User: What surface does this antibody Fv cover on the U-box domain of Arabidopsis thaliana U-box domain-containing protein 29?

Target: TVPSFFKCPISLDVMRSPVSLCTGVTYDRASIQRWLDGGNNTCPATMQLLKTKDFVPNLTLQRLINIWSDSIGRR

Starting Fv: VH: EVQLVQSGAEVKKPGSSVKVSCKASGYTRTAYHMHWVRQAPGQGLEWIGEIGTFLEIAKYNQKFKDRATLTVDKSTSTAYMELSSLRSEDTAVYYCARVDLSRFNPYPDVWGQGTLVTVSS VL: DIQMTQSPSSVSASVGDRVTITCKASQSIDNNLAWYQQKPGKSPKLLIYKAGNLQSGVPSRFSDSGSGTDFTLTISSLQPEDFATYFCQQHYDLPWTFGGGTKVEIK

Advisor: It covers a largely hydrophobic patch formed by the loop carrying Pro9, Ile10 and Leu12, the helix bearing Trp35, and the loop from Asn40 to Met47. The heavy chain makes nearly all the contacts. All structures and binding effects here are computed predictions, not experimental measurements.

Antibody residues carry H: or L:, and target residues have no prefix. Numbering is sequential along each chain.

User: What do H:R29F, H:E50W and H:F104Y do together?

Advisor: They are predicted to destabilize the complex severely, so the start remains the running best. Originally, H:Arg29 grazes Leu12, H:Glu50 rests against Met47, and H:Phe104 nestles among Ile10, Ser31, Arg34 and Trp35. The variant cannot be placed reliably on the target, so its contacts cannot show which replacement is responsible.

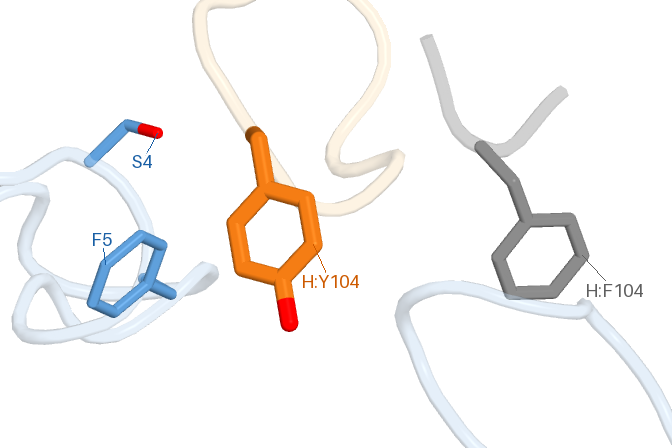
H:F104Y near Ser4 and Phe5, with the old binder laid onto the new pose, the old side chain gray, the new one orange and target residues blue. These views use one predicted model apiece and draw its polar contacts as dashes; some don't hold up in repeat predictions, and the text doesn't count them.

User: What about H:R29K, H:A31G and H:F54Y?

Advisor: This variant is expected to enhance affinity and becomes the running best. In CDR-H1, H:Ala31 touches Ile10 and Leu12, whereas glycine forms a backbone-to-backbone hydrogen bond with Ile10. Removing the methyl group plausibly lets the main chains approach. H:Tyr54 keeps phenylalanine's Pro9 contact and adds Ala45, H:Leu101 gains Ile10, and H:Lys29 stays peripheral. This comparison alone cannot divide the credit.

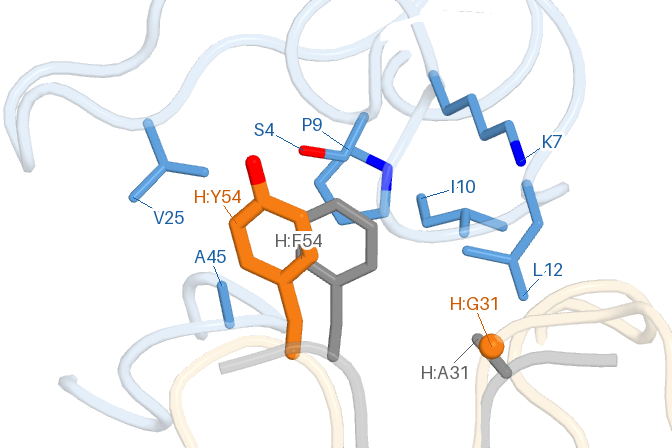
H:F54Y and H:A31G with Pro9, Ile10, Leu12 and Ala45.

User: And H:T30S, H:G52Y and H:K59L?

Advisor: Predicted affinity is essentially unchanged, and none is kept. H:Ser30 settles against Ser11, which threonine only grazes. In CDR-H2, H:Tyr52 hydrogen-bonds to the Pro9 backbone, where glycine only skims Met47. H:Leu59 adds Gln48 but lacks lysine's hydrogen bond to the Met47 backbone. H:Tyr52 also takes over Pro9 and Ala45 from H:Tyr54 and H:Leu55, so gains and losses may cancel.

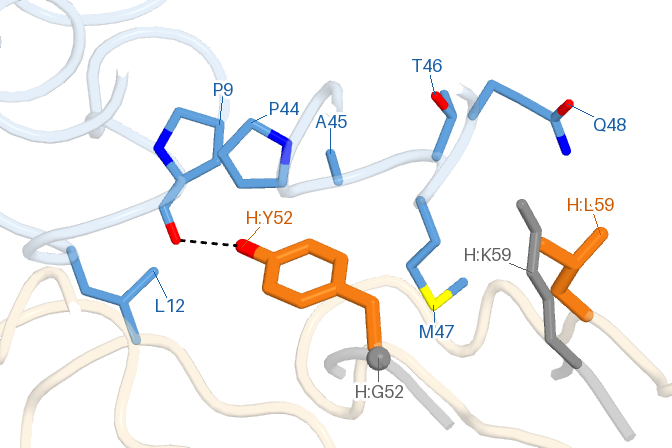
H:K59L and H:G52Y with Pro9, Ala45, Met47 and Gln48.

User: How do L:N31S and L:N32D fare?

Advisor: They are computed to be neutral, and the running best stands. Neither CDR-L1 position holds a lasting target contact before or after. L:Lys50 loses its hydrogen bond to the Gly38 backbone, which suggests that this bond contributes little.

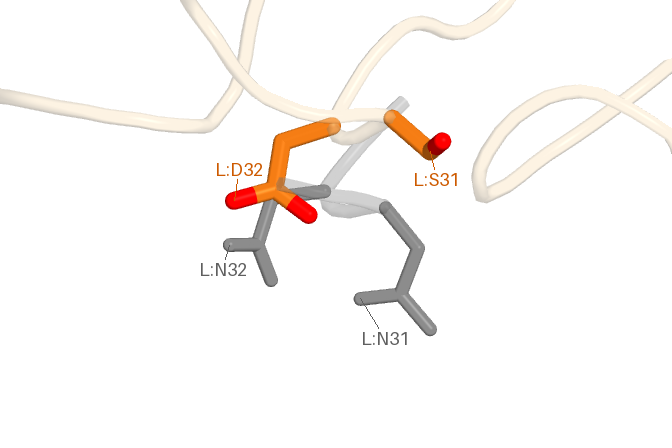
L:N31S and L:N32D, with no target residue close enough to draw.

User: What happens with H:Y54I, H:S102Q and H:F104M?

Advisor: The set is expected to reduce affinity sharply and is dropped. H:Ile54 keeps Pro9 but loses Ala45. In CDR-H3, H:Met104 still lies along the target's helix, yet lacks phenylalanine's Ile10 contact and the hydrogen bond from its backbone to Asn40. H:Gln102 reaches Ser11, where serine only brushes Ile10. Flat rings may fill this surface better than aliphatic chains, though no replacement is isolated.

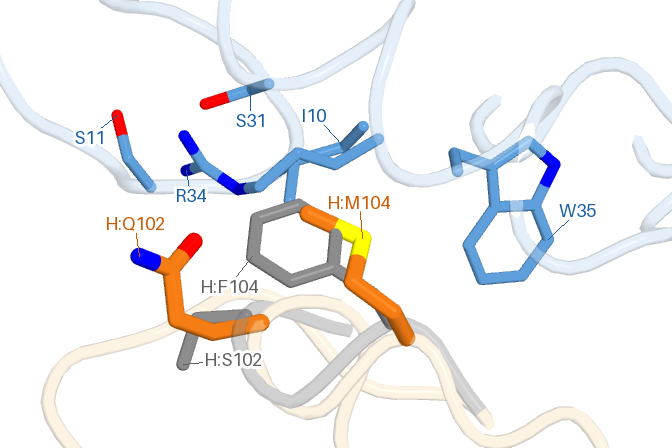
H:F104M and H:S102Q with Ile10, Ser11, Ser31, Arg34 and Trp35.

User: What if H:K29R and H:Y54F restore the original residues?

Advisor: Predicted stability holds about level, so the running best stays. Position H:29 remains at the fringe, and H:Phe54 keeps Pro9 while trading Ala45 for Leu12. This variant differs from the start only by H:A31G, which points to glycine as the main source of the earlier gain.

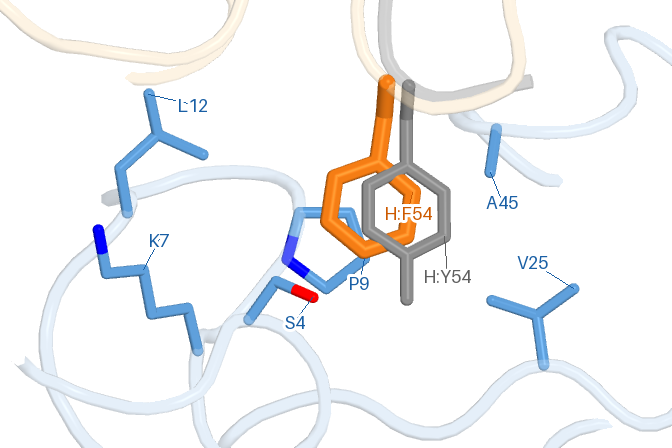
H:Y54F with Pro9, Leu12 and Ala45.

User: What comes of H:T30A, H:H33L and H:I57Q?

Advisor: They are predicted to destabilize the complex and are not carried forward. H:His33 hydrogen-bonds to the Pro44 backbone and leans on Pro44 and Met47. Leucine, with no polar group on its side chain, retains only Met47. H:Ala30 merely skims Leu12, and H:Gln57 gives up isoleucine's light touch on Ala45 through Met47.

The binder also shifts. H:Tyr54 finds hydrogen bonds to the Ser4 and Lys7 backbones, but the bonds from H:Gly31 to Ile10 and H:Lys59 to Met47 disappear, and H:Lys29 comes near the like charge of Lys7. Losing the histidine as an anchor is a plausible cause, although the other replacements may share it.

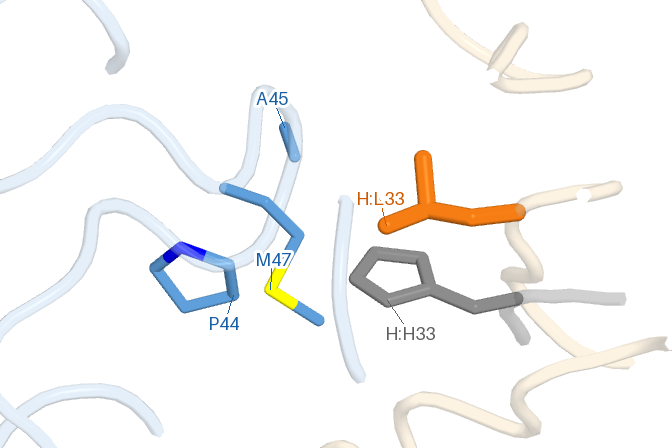
H:H33L with Pro44, Ala45 and Met47.

User: What does L:H91N do alone?

Advisor: It is expected to leave affinity much the same and is not adopted. Neither histidine nor asparagine at this CDR-L3 position engages the target consistently.

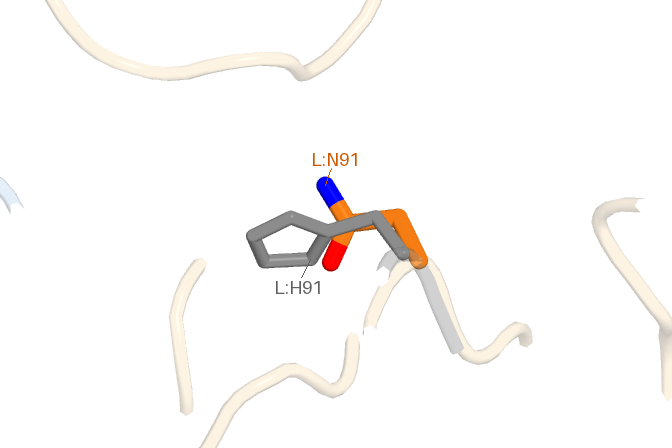
L:H91N, with no target residue near enough to show.

User: And H:E50V?

Advisor: It is computed to be slightly favorable and joins the running best. Both glutamate and valine at this CDR-H2 position sit against Met47. No contact is added, and H:Tyr54 loses Ala45 while H:Lys59 loses its bond to the Met47 backbone, so the contacts alone do not explain the gain. A small nonpolar side chain probably suits methionine better than a carboxylate, which is costly to shield from water.

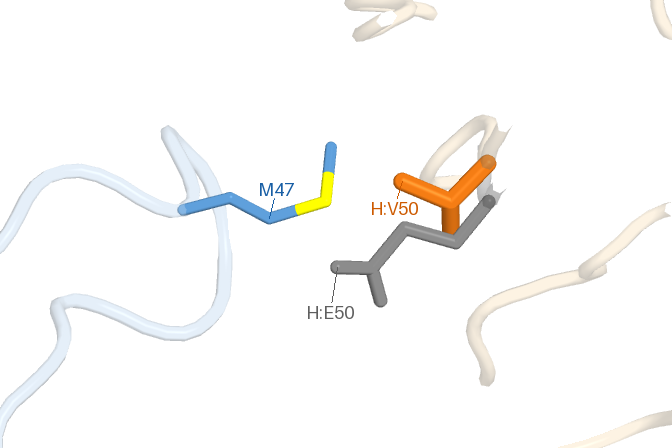
H:E50V with Met47.

User: How about H:K29R with H:P106I?

Advisor: The pair is predicted to stabilize the complex slightly, and both enter the running best. In CDR-H3, H:Pro106 only brushes Asn40, whereas isoleucine rests on Trp35. H:Tyr54 also regains Ala45. Arginine at H:29 grazes Ser11 and Leu12 just as lysine does, so the new hydrophobic contact with the tryptophan is the likelier source of the gain.

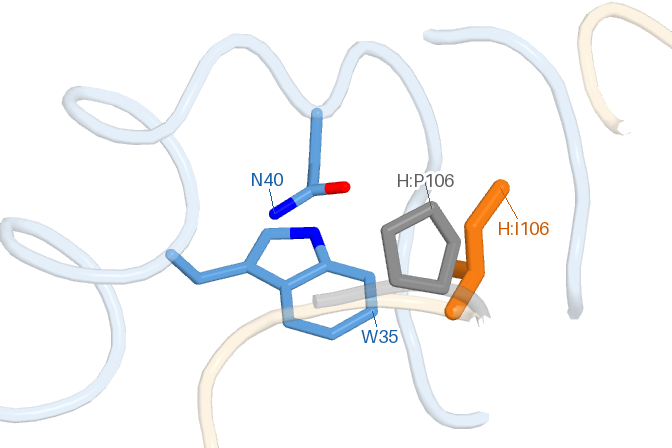
H:P106I with Trp35 and Asn40.

User: What does H:R29K do by itself?

Advisor: It is computed to make no appreciable difference, so arginine stays. Either residue has only glancing contact with Ser11 and Leu12. Since the two appear interchangeable, the preceding small gain probably belongs to H:P106I.

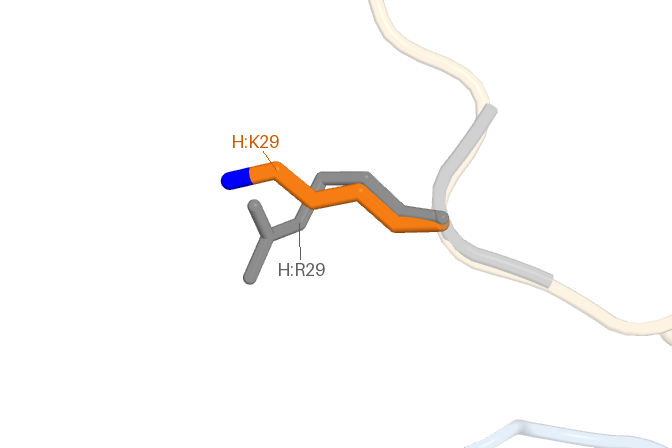
H:R29K, with no target residue within drawing range.

User: What about H:Y54F and H:I106D?

Advisor: Together they are expected to reduce affinity, and the running best is unchanged. H:Phe54 again swaps Ala45 for Leu12. H:Asp106 still meets Trp35, but puts a charge against the ring where isoleucine offers hydrocarbon. New contacts elsewhere, including a hydrogen bond from L:Lys50 to Asn40, do not compensate. Because H:Y54F is tolerated in an earlier variant, aspartate is the likelier cause.

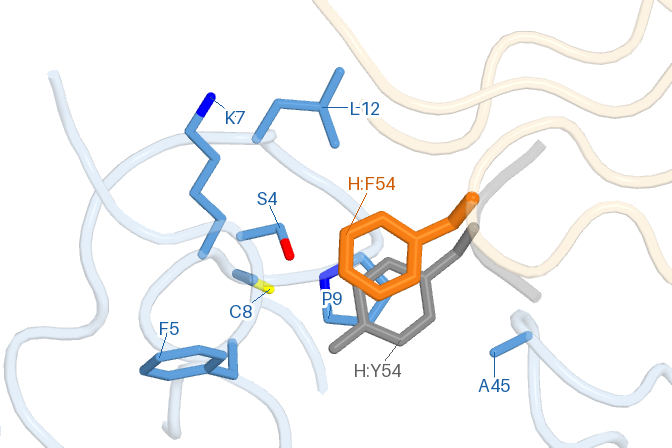
H:Y54F with Lys7, Pro9, Leu12 and Ala45.

User: How do H:R29F, H:Y54F and H:N105F fare?

Advisor: They are computed to be strongly unfavorable and are discarded. In the running best, H:Arg29 skims Ser11 and Leu12, H:Tyr54 covers Pro9 and Ala45, and H:Asn105 lightly touches Trp35 and Asn40. The variant has no dependable binding geometry to compare with these. It shares H:R29F with the first variant, which behaves similarly, but H:N105F could also contribute.

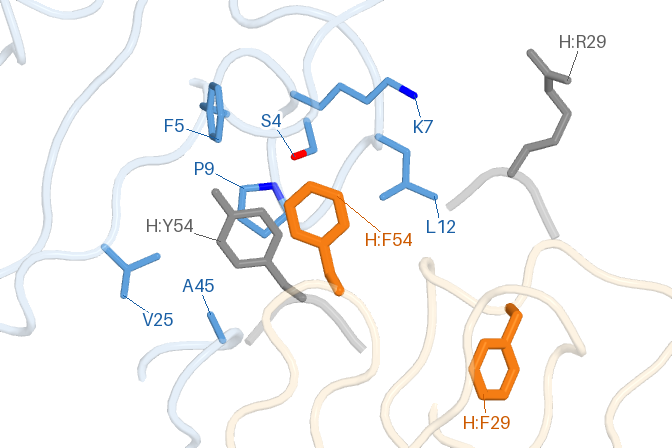
H:Y54F and H:R29F with Lys7, Pro9, Leu12 and Ala45.

User: And H:R29F and H:Y54F with H:I106P?

Advisor: This variant is predicted to destabilize the complex greatly, and none of it is kept. Its placement is too uncertain to say what becomes of the contacts, including that of H:Ile106 with Trp35. Both H:Phe54 and H:Pro106 occur in designs that dock well, which casts suspicion on H:Phe29. Arginine's faint contacts do not explain so large an effect, though an aromatic ring there might alter the shape of CDR-H1.

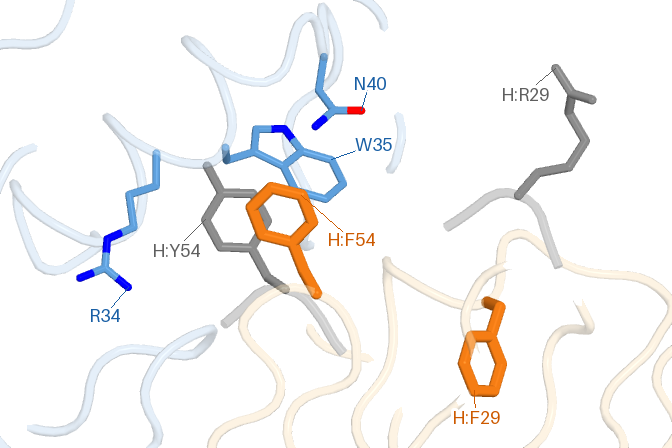
H:Y54F and H:R29F with Arg34, Trp35 and Asn40, the old binder laid onto the new pose.

User: What happens with H:Y54F and L:H91N?

Advisor: Affinity is expected to stay about the same, so the running best holds. H:Phe54 touches Lys7, Pro9 and Leu12 in place of tyrosine's Pro9 and Ala45, and L:91 makes no lasting contact either way. The tyrosine hydroxyl seems dispensable, which further implicates H:Phe29 in the two preceding variants.

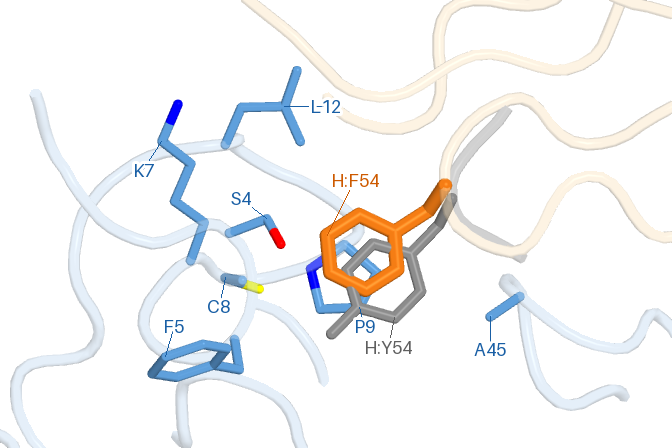
H:Y54F beside Lys7, Pro9, Leu12 and Ala45.

User: What do H:T30F and H:F104S do?

Advisor: They are computed to be slightly unfavorable and are left out. H:Ser104 loses phenylalanine's contacts with Ile10, Ser31 and Trp35, but keeps Arg34 and the hydrogen bond from its backbone to Asn40. H:Phe30 presses against Ser11, which threonine only grazes, and H:Tyr54 loses Ala45. The penalty is small for the removal of a whole ring. The surviving hydrogen bond or the new Ser11 contact may cushion it.

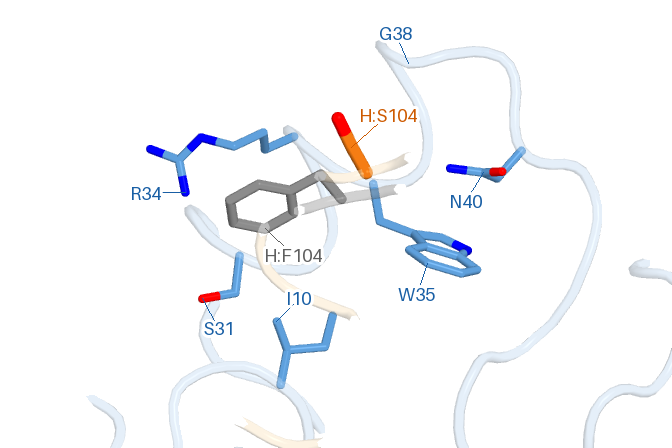
H:F104S with Ile10, Ser31, Arg34, Trp35 and Asn40.

User: And H:T30V with H:V50F?

Advisor: The pair is expected to reduce affinity and is not adopted. H:Phe50 reaches Thr46 as well as Met47, while H:Val30 skims only Leu12. H:Arg29 gains a salt bridge with Asp13, and H:Tyr54 a hydrogen bond to the Ser4 backbone. However, H:Gly31 loses its bond with Ile10, and both H:Tyr54 and H:Leu55 leave Ala45. The larger ring may push the binder off its seat, although the effect of H:T30V cannot be separated.

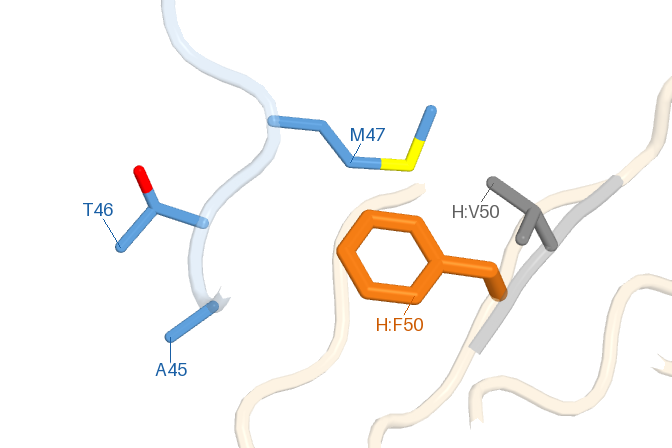
H:V50F with Ala45, Thr46 and Met47.

User: Which design is best overall?

Advisor: It is the starting Fv with H:A31G, H:E50V, H:F54Y and H:P106I, with H:29 back at its original arginine. It is computed to be far more favorable than the start, and its interface is predicted with confidence.

Final Fv: VH: EVQLVQSGAEVKKPGSSVKVSCKASGYTRTGYHMHWVRQAPGQGLEWIGVIGTYLEIAKYNQKFKDRATLTVDKSTSTAYMELSSLRSEDTAVYYCARVDLSRFNIYPDVWGQGTLVTVSS VL: DIQMTQSPSSVSASVGDRVTITCKASQSIDNNLAWYQQKPGKSPKLLIYKAGNLQSGVPSRFSDSGSGTDFTLTISSLQPEDFATYFCQQHYDLPWTFGGGTKVEIK

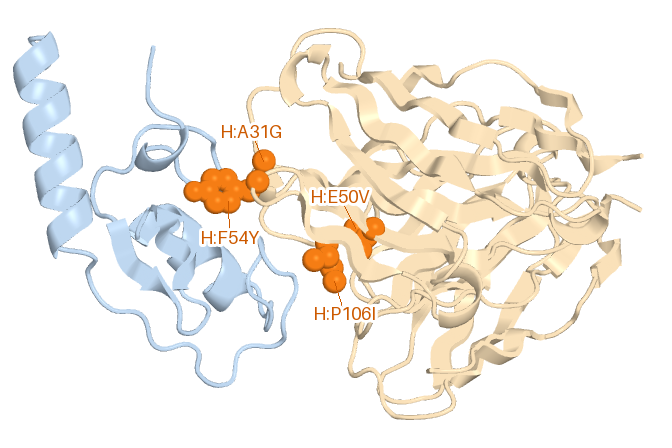
The whole final complex, with the target pale blue, the binder pale orange and the side chains that differ from the start as orange spheres.

User: What does this target want from a binder?

Advisor: The predictions favor nonpolar packing from the heavy chain, anchored by hydrogen bonds to the target's backbone. Glycine at H:31 bonds with Ile10, and histidine at H:33 with Pro44. An aromatic ring at H:54, either tyrosine or phenylalanine, covers Pro9. A small nonpolar residue at H:50 suits Met47, with H:Leu55, H:Ile57 and H:Lys59 lining the same target loop. Hydrophobic side chains at H:101, H:104 and H:106 surround Trp35, while the H:104 backbone bonds to Asn40. Arginine and lysine serve equally at H:29.

The predictions disfavor phenylalanine at H:29 most consistently. Less certainly, since these come with other replacements, they disfavor bulky rings at H:50, aspartate against Trp35, and the loss of H:His33 or the rings at H:54 and H:104. Extra contacts at the rim do not rescue variants that lose the Ile10 backbone bond, and the light-chain replacements tried make little predicted difference.